# Substitutions in a nanobody against a Pseudomonas carrier domain-containing protein

The target is a carrier domain-containing protein from Pseudomonas.

Target sequence: MIKSLVAGISLGGRVVGGGSRLVEDLYIDSMNLVELVLEVNNAFGVELSEDEVGEWRTVQDIFDSLVRDV

Starting nanobody, numbered sequentially: QVQLVESGGGVVQPGRSLRLSCAASGFTDNIVQIGWYRQAPGKQRELVASIRLRGGTINYADSVKGRFTISRDNSKNTMYLQMNSLKPEDTAVYYCATIDPDEDEGDFERHWGQGTQVTVSS

A model of the two together, with the target as the first chain:
Amino acid sequence: MIKSLVAGISLGGRVVGGGSRLVEDLYIDSMNLVELVLEVNNAFGVELSEDEVGEWRTVQDIFDSLVRDV
Amino acid sequence: QVQLVESGGGVVQPGRSLRLSCAASGFTDNIVQIGWYRQAPGKQRELVASIRLRGGTINYADSVKGRFTISRDNSKNTMYLQMNSLKPEDTAVYYCATIDPDEDEGDFERHWGQGTQVTVSS
Repeated sequence: MIKSLVAGISLGGRVVGGGSRLVEDLYIDSMNLVELVLEVNNAFGVELSEDEVGEWRTVQDIFDSLVRDV
Repeated sequence: QVQLVESGGGVVQPGRSLRLSCAASGFTDNIVQIGWYRQAPGKQRELVASIRLRGGTINYADSVKGRFTISRDNSKNTMYLQMNSLKPEDTAVYYCATIDPDEDEGDFERHWGQGTQVTVSS
């Protein structure tokens, strides 16, 4: 679920792994990040806090946030 | 393998009620969310109602609030959707679904049932 959402934001076709860095490897800018957060919230039925999202550096960080909230 | 079997769908008149059931079987203790989705002809599949098993939080789509009630029994193997005051716009295939972690992939996986048809027509 997460990897597919991230791949859709990161201009498709790139392999996304847990260690993939959102900015450095996937080129996710601040607008992309806002869009990603909206898609994650909708897909999982959650509302992630700005503080939690602000700490994200890798795809693994997204998984770790959702394990706590889902 | 988680297996989901929906039942209780049918054809009913507007204003009537239906109760959908979802029997879950398989050997996973890791399910973190259960829910009902629906897909109307020509539309995308949408969330109707969900229960997060941690903490028991229930979420409903705005279009069904006050009319539909999601529940499960104490065994946690069967989930229900009580649909009251049905409208023609509720016509769709209804799917039971689970979300569980895929820790080996560092992701989540959603599992779907086969779906049950609900038709509301005068």

All structures here are predicted, and binding outcomes are computed from them rather than measured.

## Step 1: G55K and R110D

G55K with R110D gives a predicted gain, and both are carried forward. In CDR2, G55 has no steady contact, whereas K55 forms a salt bridge with target D69 and backbone hydrogen bonds at R68 and V70. In CDR3, D110 still rests against target M1 but lacks arginine's hydrogen bond to the A43 backbone. Pairing lysine with the acidic C-terminal end is the likelier cause, though neither substitution is tested alone.

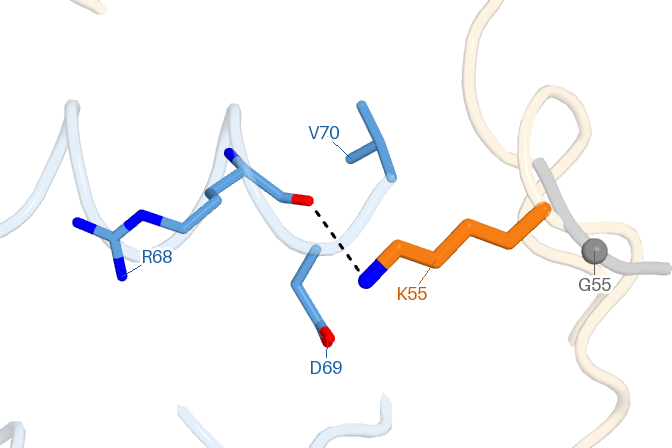
G55K beside target R68, D69 and V70, with the old side chain gray, the new one orange and target residues blue. The close-ups each come from a single predicted structure, whose polar contacts are dashed; only those that persist from model to model count as bonds in the text.

## Step 2: K55I and F108I

With K55I and F108I, computed binding goes down sharply, and the nanobody cannot be placed reliably. Isoleucine cannot replace K55's salt bridge, and it probably underfills the hydrophobic site that F108 occupies among target M1, I2, F44, F63, L66 and V67.

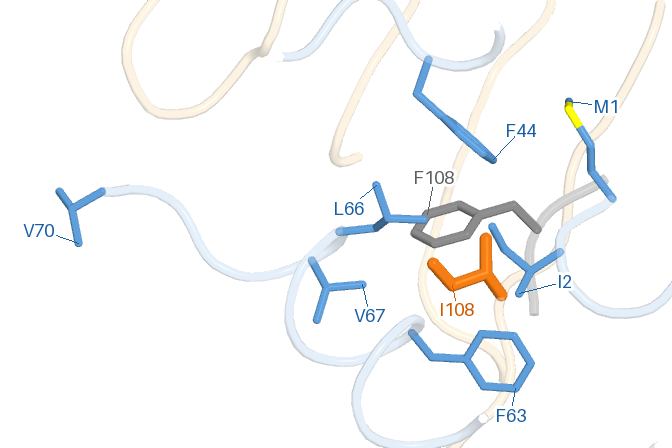
F108I among target M1, I2, F44, F63, L66, V67 and V70.

## Step 3: K55R and D110W

K55R plus D110W makes a poorer predicted binder than the best design so far. R55 keeps the positive charge but loses the links to target R68 and D69. W110 spreads over target M1, A43 and F44, while binder F108 loses its backbone hydrogen bond with M1. The extra packing apparently cannot offset the lost polar contacts.

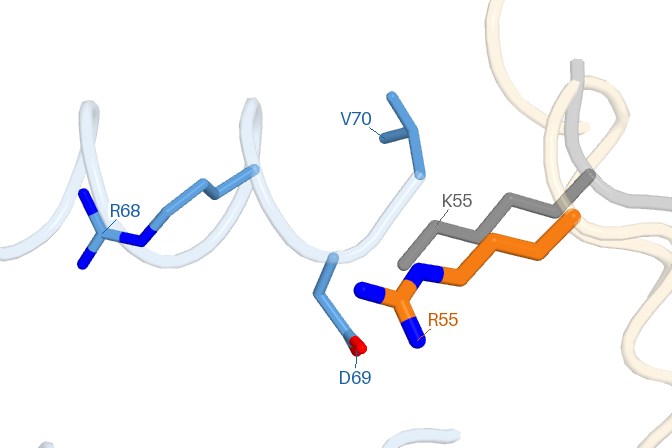
K55R beside target R68, D69 and V70.

## Step 4: Q33N and G106V

The pair Q33N and G106V is predicted to be deleterious. The shorter N33 in CDR1 retains the hydrogen bond to the target F44 backbone, and V106 reaches target G18. However, binder E105 trades its salt bridge and hydrogen bond with target K3 for a bond to Q60, suggesting that replacing the flexible glycine shifts CDR3.

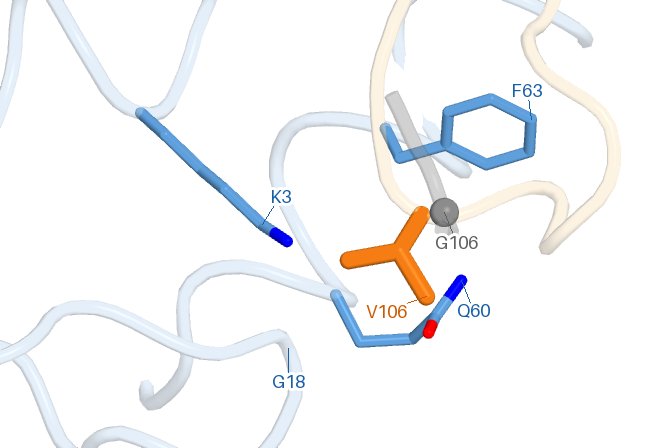
G106V with target K3, G18, Q60 and F63.

## Step 5: R54V and E109D

With R54V and E109D, the modelled interaction gets stronger, so both stay. V54 lies against target V70 as arginine did, and position 109 only grazes target M1 either way. Valine is a reasonable neighbor for another valine, but these unchanged contacts do not explain the gain.

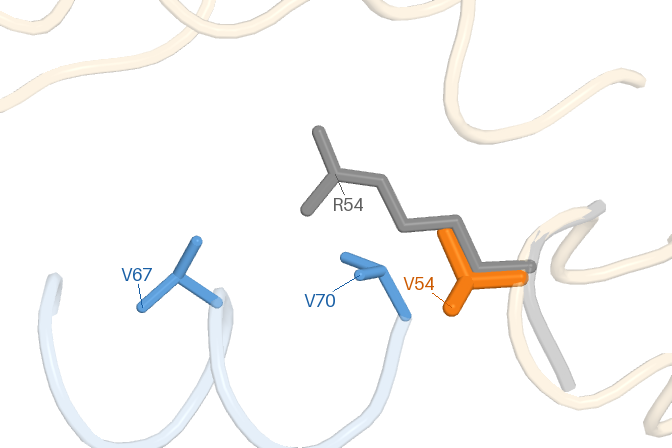
R54V near target V67 and V70.

## Step 6: R52L and E103Y

R52L with E103Y yields a better predicted binder, now the best design so far. L52 gives up arginine's salt bridge and hydrogen bond with target D69 but still sits against V46 and V70, and binder K55 picks up a bond to the D69 backbone. Y103 packs against target F63, which glutamate hardly reached. Target V70 also gains contact with binder F108 while parting from V54 and K55. Both new side chains plausibly suit their nonpolar surroundings better than charged ones.

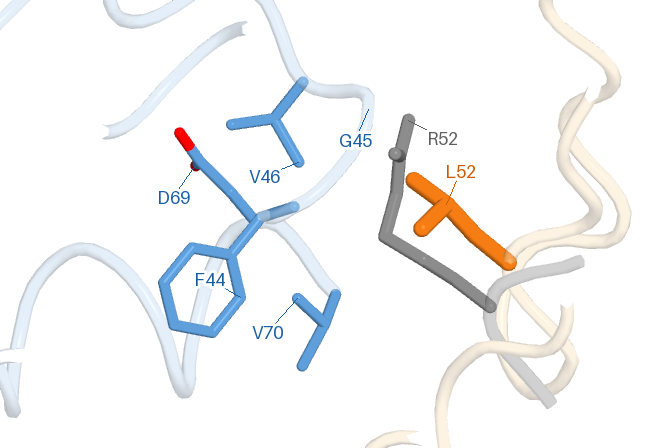
R52L with target F44, G45, V46, D69 and V70.

## Step 7: G106V and D110R

G106V and D110R bring a predicted loss. V106 touches target G18, Q60 and F63, and R110 recovers its hydrogen bond to the target A43 backbone. Binder K55 rearranges its contacts, and F108 loses touch with target V70. G106V has now appeared in two losing pairs, hinting that glycine's flexibility is worth more than added contact.

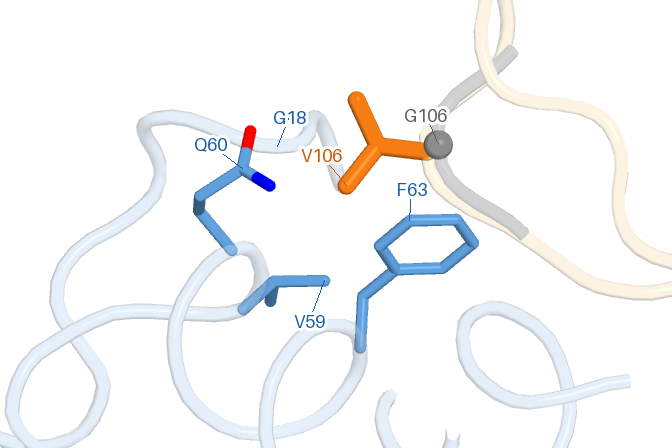
G106V with target G18, V59, Q60 and F63.

## Step 8: G106Y and F108K

Combining G106Y and F108K is predicted to be strongly deleterious, and no dependable complex emerges. Lysine would put a charge into F108's hydrophobic site, where burial is costly, and tyrosine may crowd the loop near target F63.

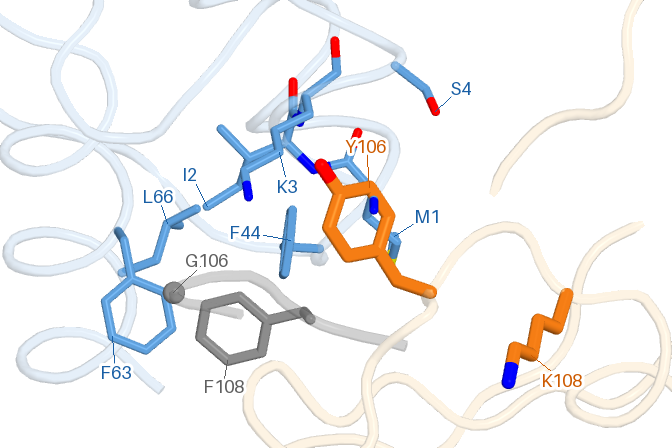
F108K and G106Y laid onto the earlier design's pose, with target M1, I2, F44, F63 and L66.

## Step 9: V32I and D102M

V32I with D102M makes a much poorer predicted binder. I32 meets target V70 as valine did, and M102, like aspartate, only brushes target F63. Binder K55 loses its hydrogen bond to the target D69 backbone, but such modest changes do not explain so large a drop.

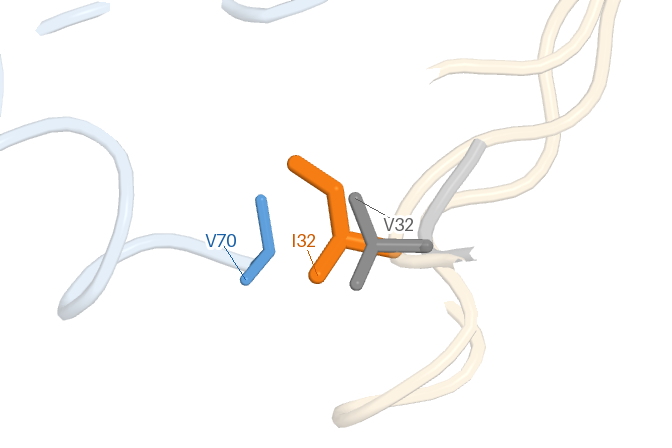
V32I beside target V70.

## Step 10: V54W and D102M

After V54W and D102M, the modelled interaction gets far weaker, and the binding geometry is uncertain. V54 and D102 have only marginal contact with target V70 and F63, respectively. Tryptophan may be too bulky, or, given step 9, D102 may help shape CDR3.

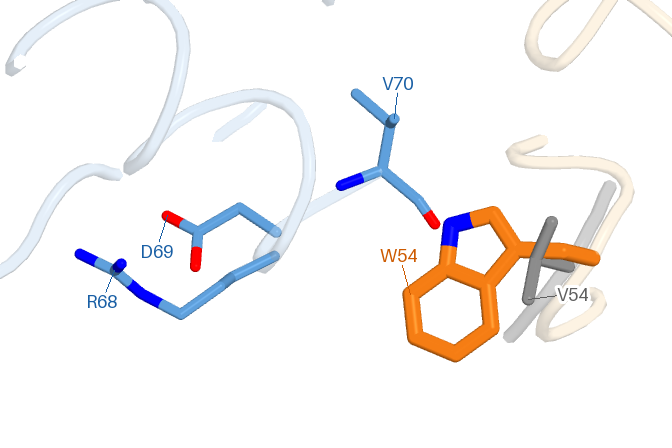
V54W laid onto the earlier design's pose, with target R68, D69 and V70.

## Step 11: Q33R and E105D

Q33R and E105D produce a large predicted loss, with no trustworthy placement. Q33 normally lies against target F44 and hydrogen-bonds to its backbone, a fit the longer arginine may spoil. E105 bonds to target K3 through its own backbone, so any harm from aspartate could be indirect.

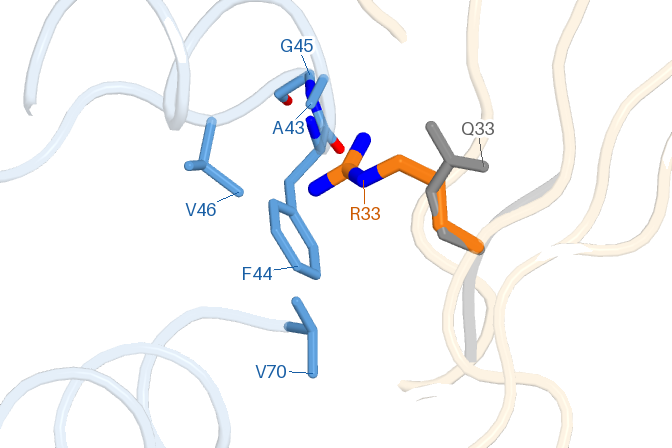
Q33R laid onto the earlier design's pose, with target A43, F44, G45, V46 and V70.

## Step 12: N59Q and Y103D

N59Q plus Y103D sends computed binding steeply down and leaves the pose unresolved. N59 scarcely reaches target G45, whereas Y103 rests on target F63. Replacing that aromatic contact with a carboxylate seems the likelier problem, though N59Q may contribute.

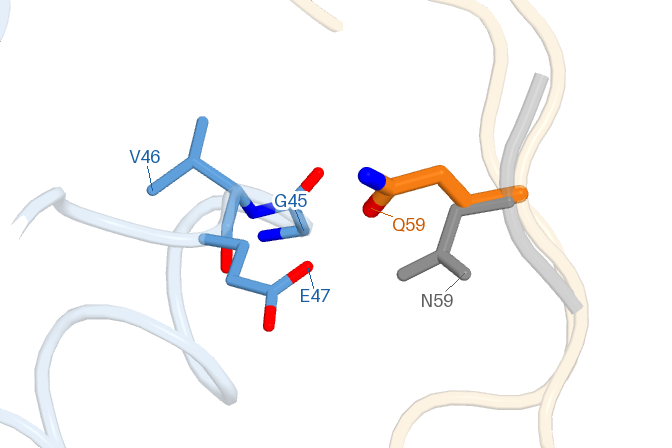
N59Q laid onto the earlier design's pose, with target G45, V46 and E47.

## Step 13: Q33L and I99Y

With Q33L and I99Y, the modelled interaction gets weaker. L33 still touches target F44, but its side chain cannot hydrogen-bond. Y99 adds packing and a hydrogen bond at target A43, while binder F108 stops packing against target M1 and V70, perhaps displaced by the larger ring.

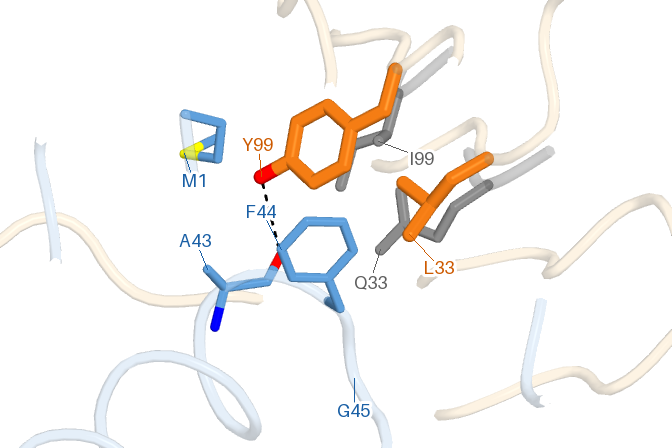
I99Y and Q33L with target M1, A43, F44 and G45.

## Step 14: I31T and V32I

The CDR1 pair I31T and V32I is predicted to be highly deleterious and gives no reliable pose. I31 has no steady target contact but could support the loop. V32I also features in step 9's large loss, so space beside target V70 may be limited.

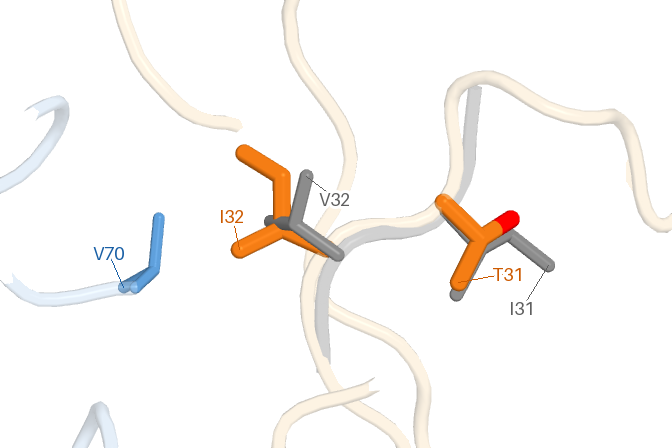
V32I and I31T laid onto the earlier design's pose, with target V70.

## Step 15: L52D and F108Y

L52D with F108Y gives a far poorer predicted binder whose position on the target is uncertain. Both add polarity at nonpolar contacts: a charge beside target V46 and V70, and a hydroxyl in F108's site. Either could be costly to bury.

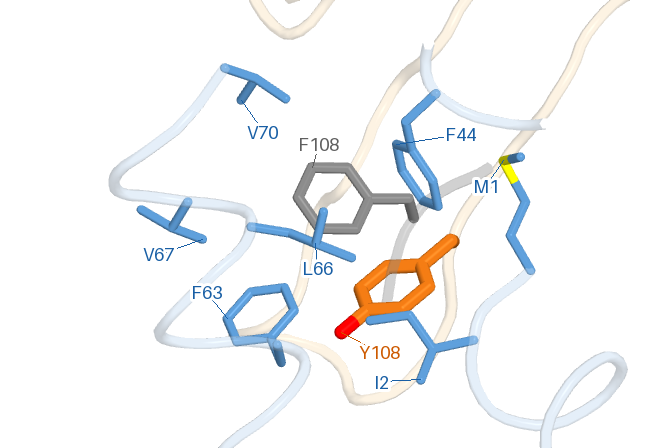
F108Y laid onto the earlier design's pose, with target M1, I2, F44, F63, L66, V67 and V70.

## Step 16: Q33N and E105D

Q33N and E105D cause a large predicted loss, with no well-defined complex. Both shorten a side chain, at positions that hydrogen-bond to target F44 and K3, respectively. N33 keeps its bond in step 4, and E105D also features in step 11, so suspicion leans toward E105D without isolating it.

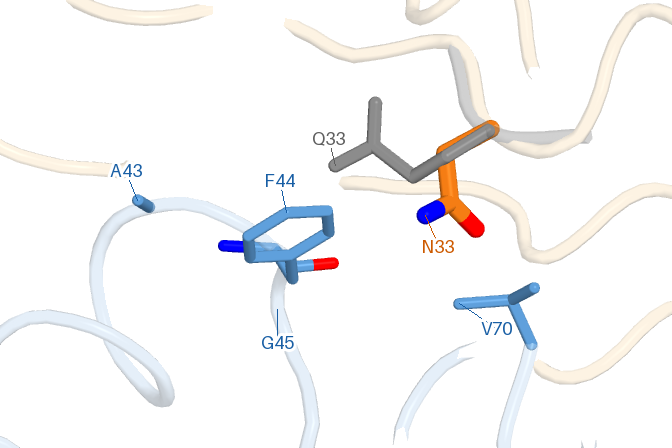
Q33N laid onto the earlier design's pose, with target A43, F44, G45 and V70.

## What this target wants from a binder

The best design overall comes from step 6. It carries R52L, R54V, G55K, E103Y, E109D and R110D and is a far better predicted binder than the start, with an interface modelled at moderate confidence.

Final sequence: QVQLVESGGGVVQPGRSLRLSCAASGFTDNIVQIGWYRQAPGKQRELVASILLVKGTINYADSVKGRFTISRDNSKNTMYLQMNSLKPEDTAVYYCATIDPDYDEGDFDDHWGQGTQVTVSS

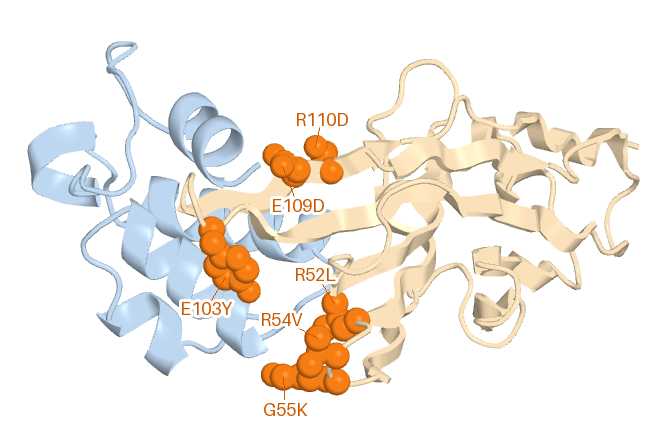
The final complex, with the target pale blue, the binder pale orange and side chains that differ from the start as orange spheres.

The predictions favor a hydrophobic center, with binder F108 among target M1, I2, F44, F63, L66, V67 and V70. Around it, they favor moderately sized aliphatic side chains (V32, L52 and I99) and an aromatic Y103 against target F63. The polar anchors mostly engage the target's backbone: binder Q33 at F44, K55 at R68 and D69, and D107 at M1 through K3.

Since substitutions come in pairs, individual preferences remain inferences. The predictions argue against replacing F108, putting aspartate at binder positions 52 or 103, or enlarging G106. Seemingly conservative swaps (V32I, K55R and E105D) also appear only in variants with poorer predicted binding, as does D102M.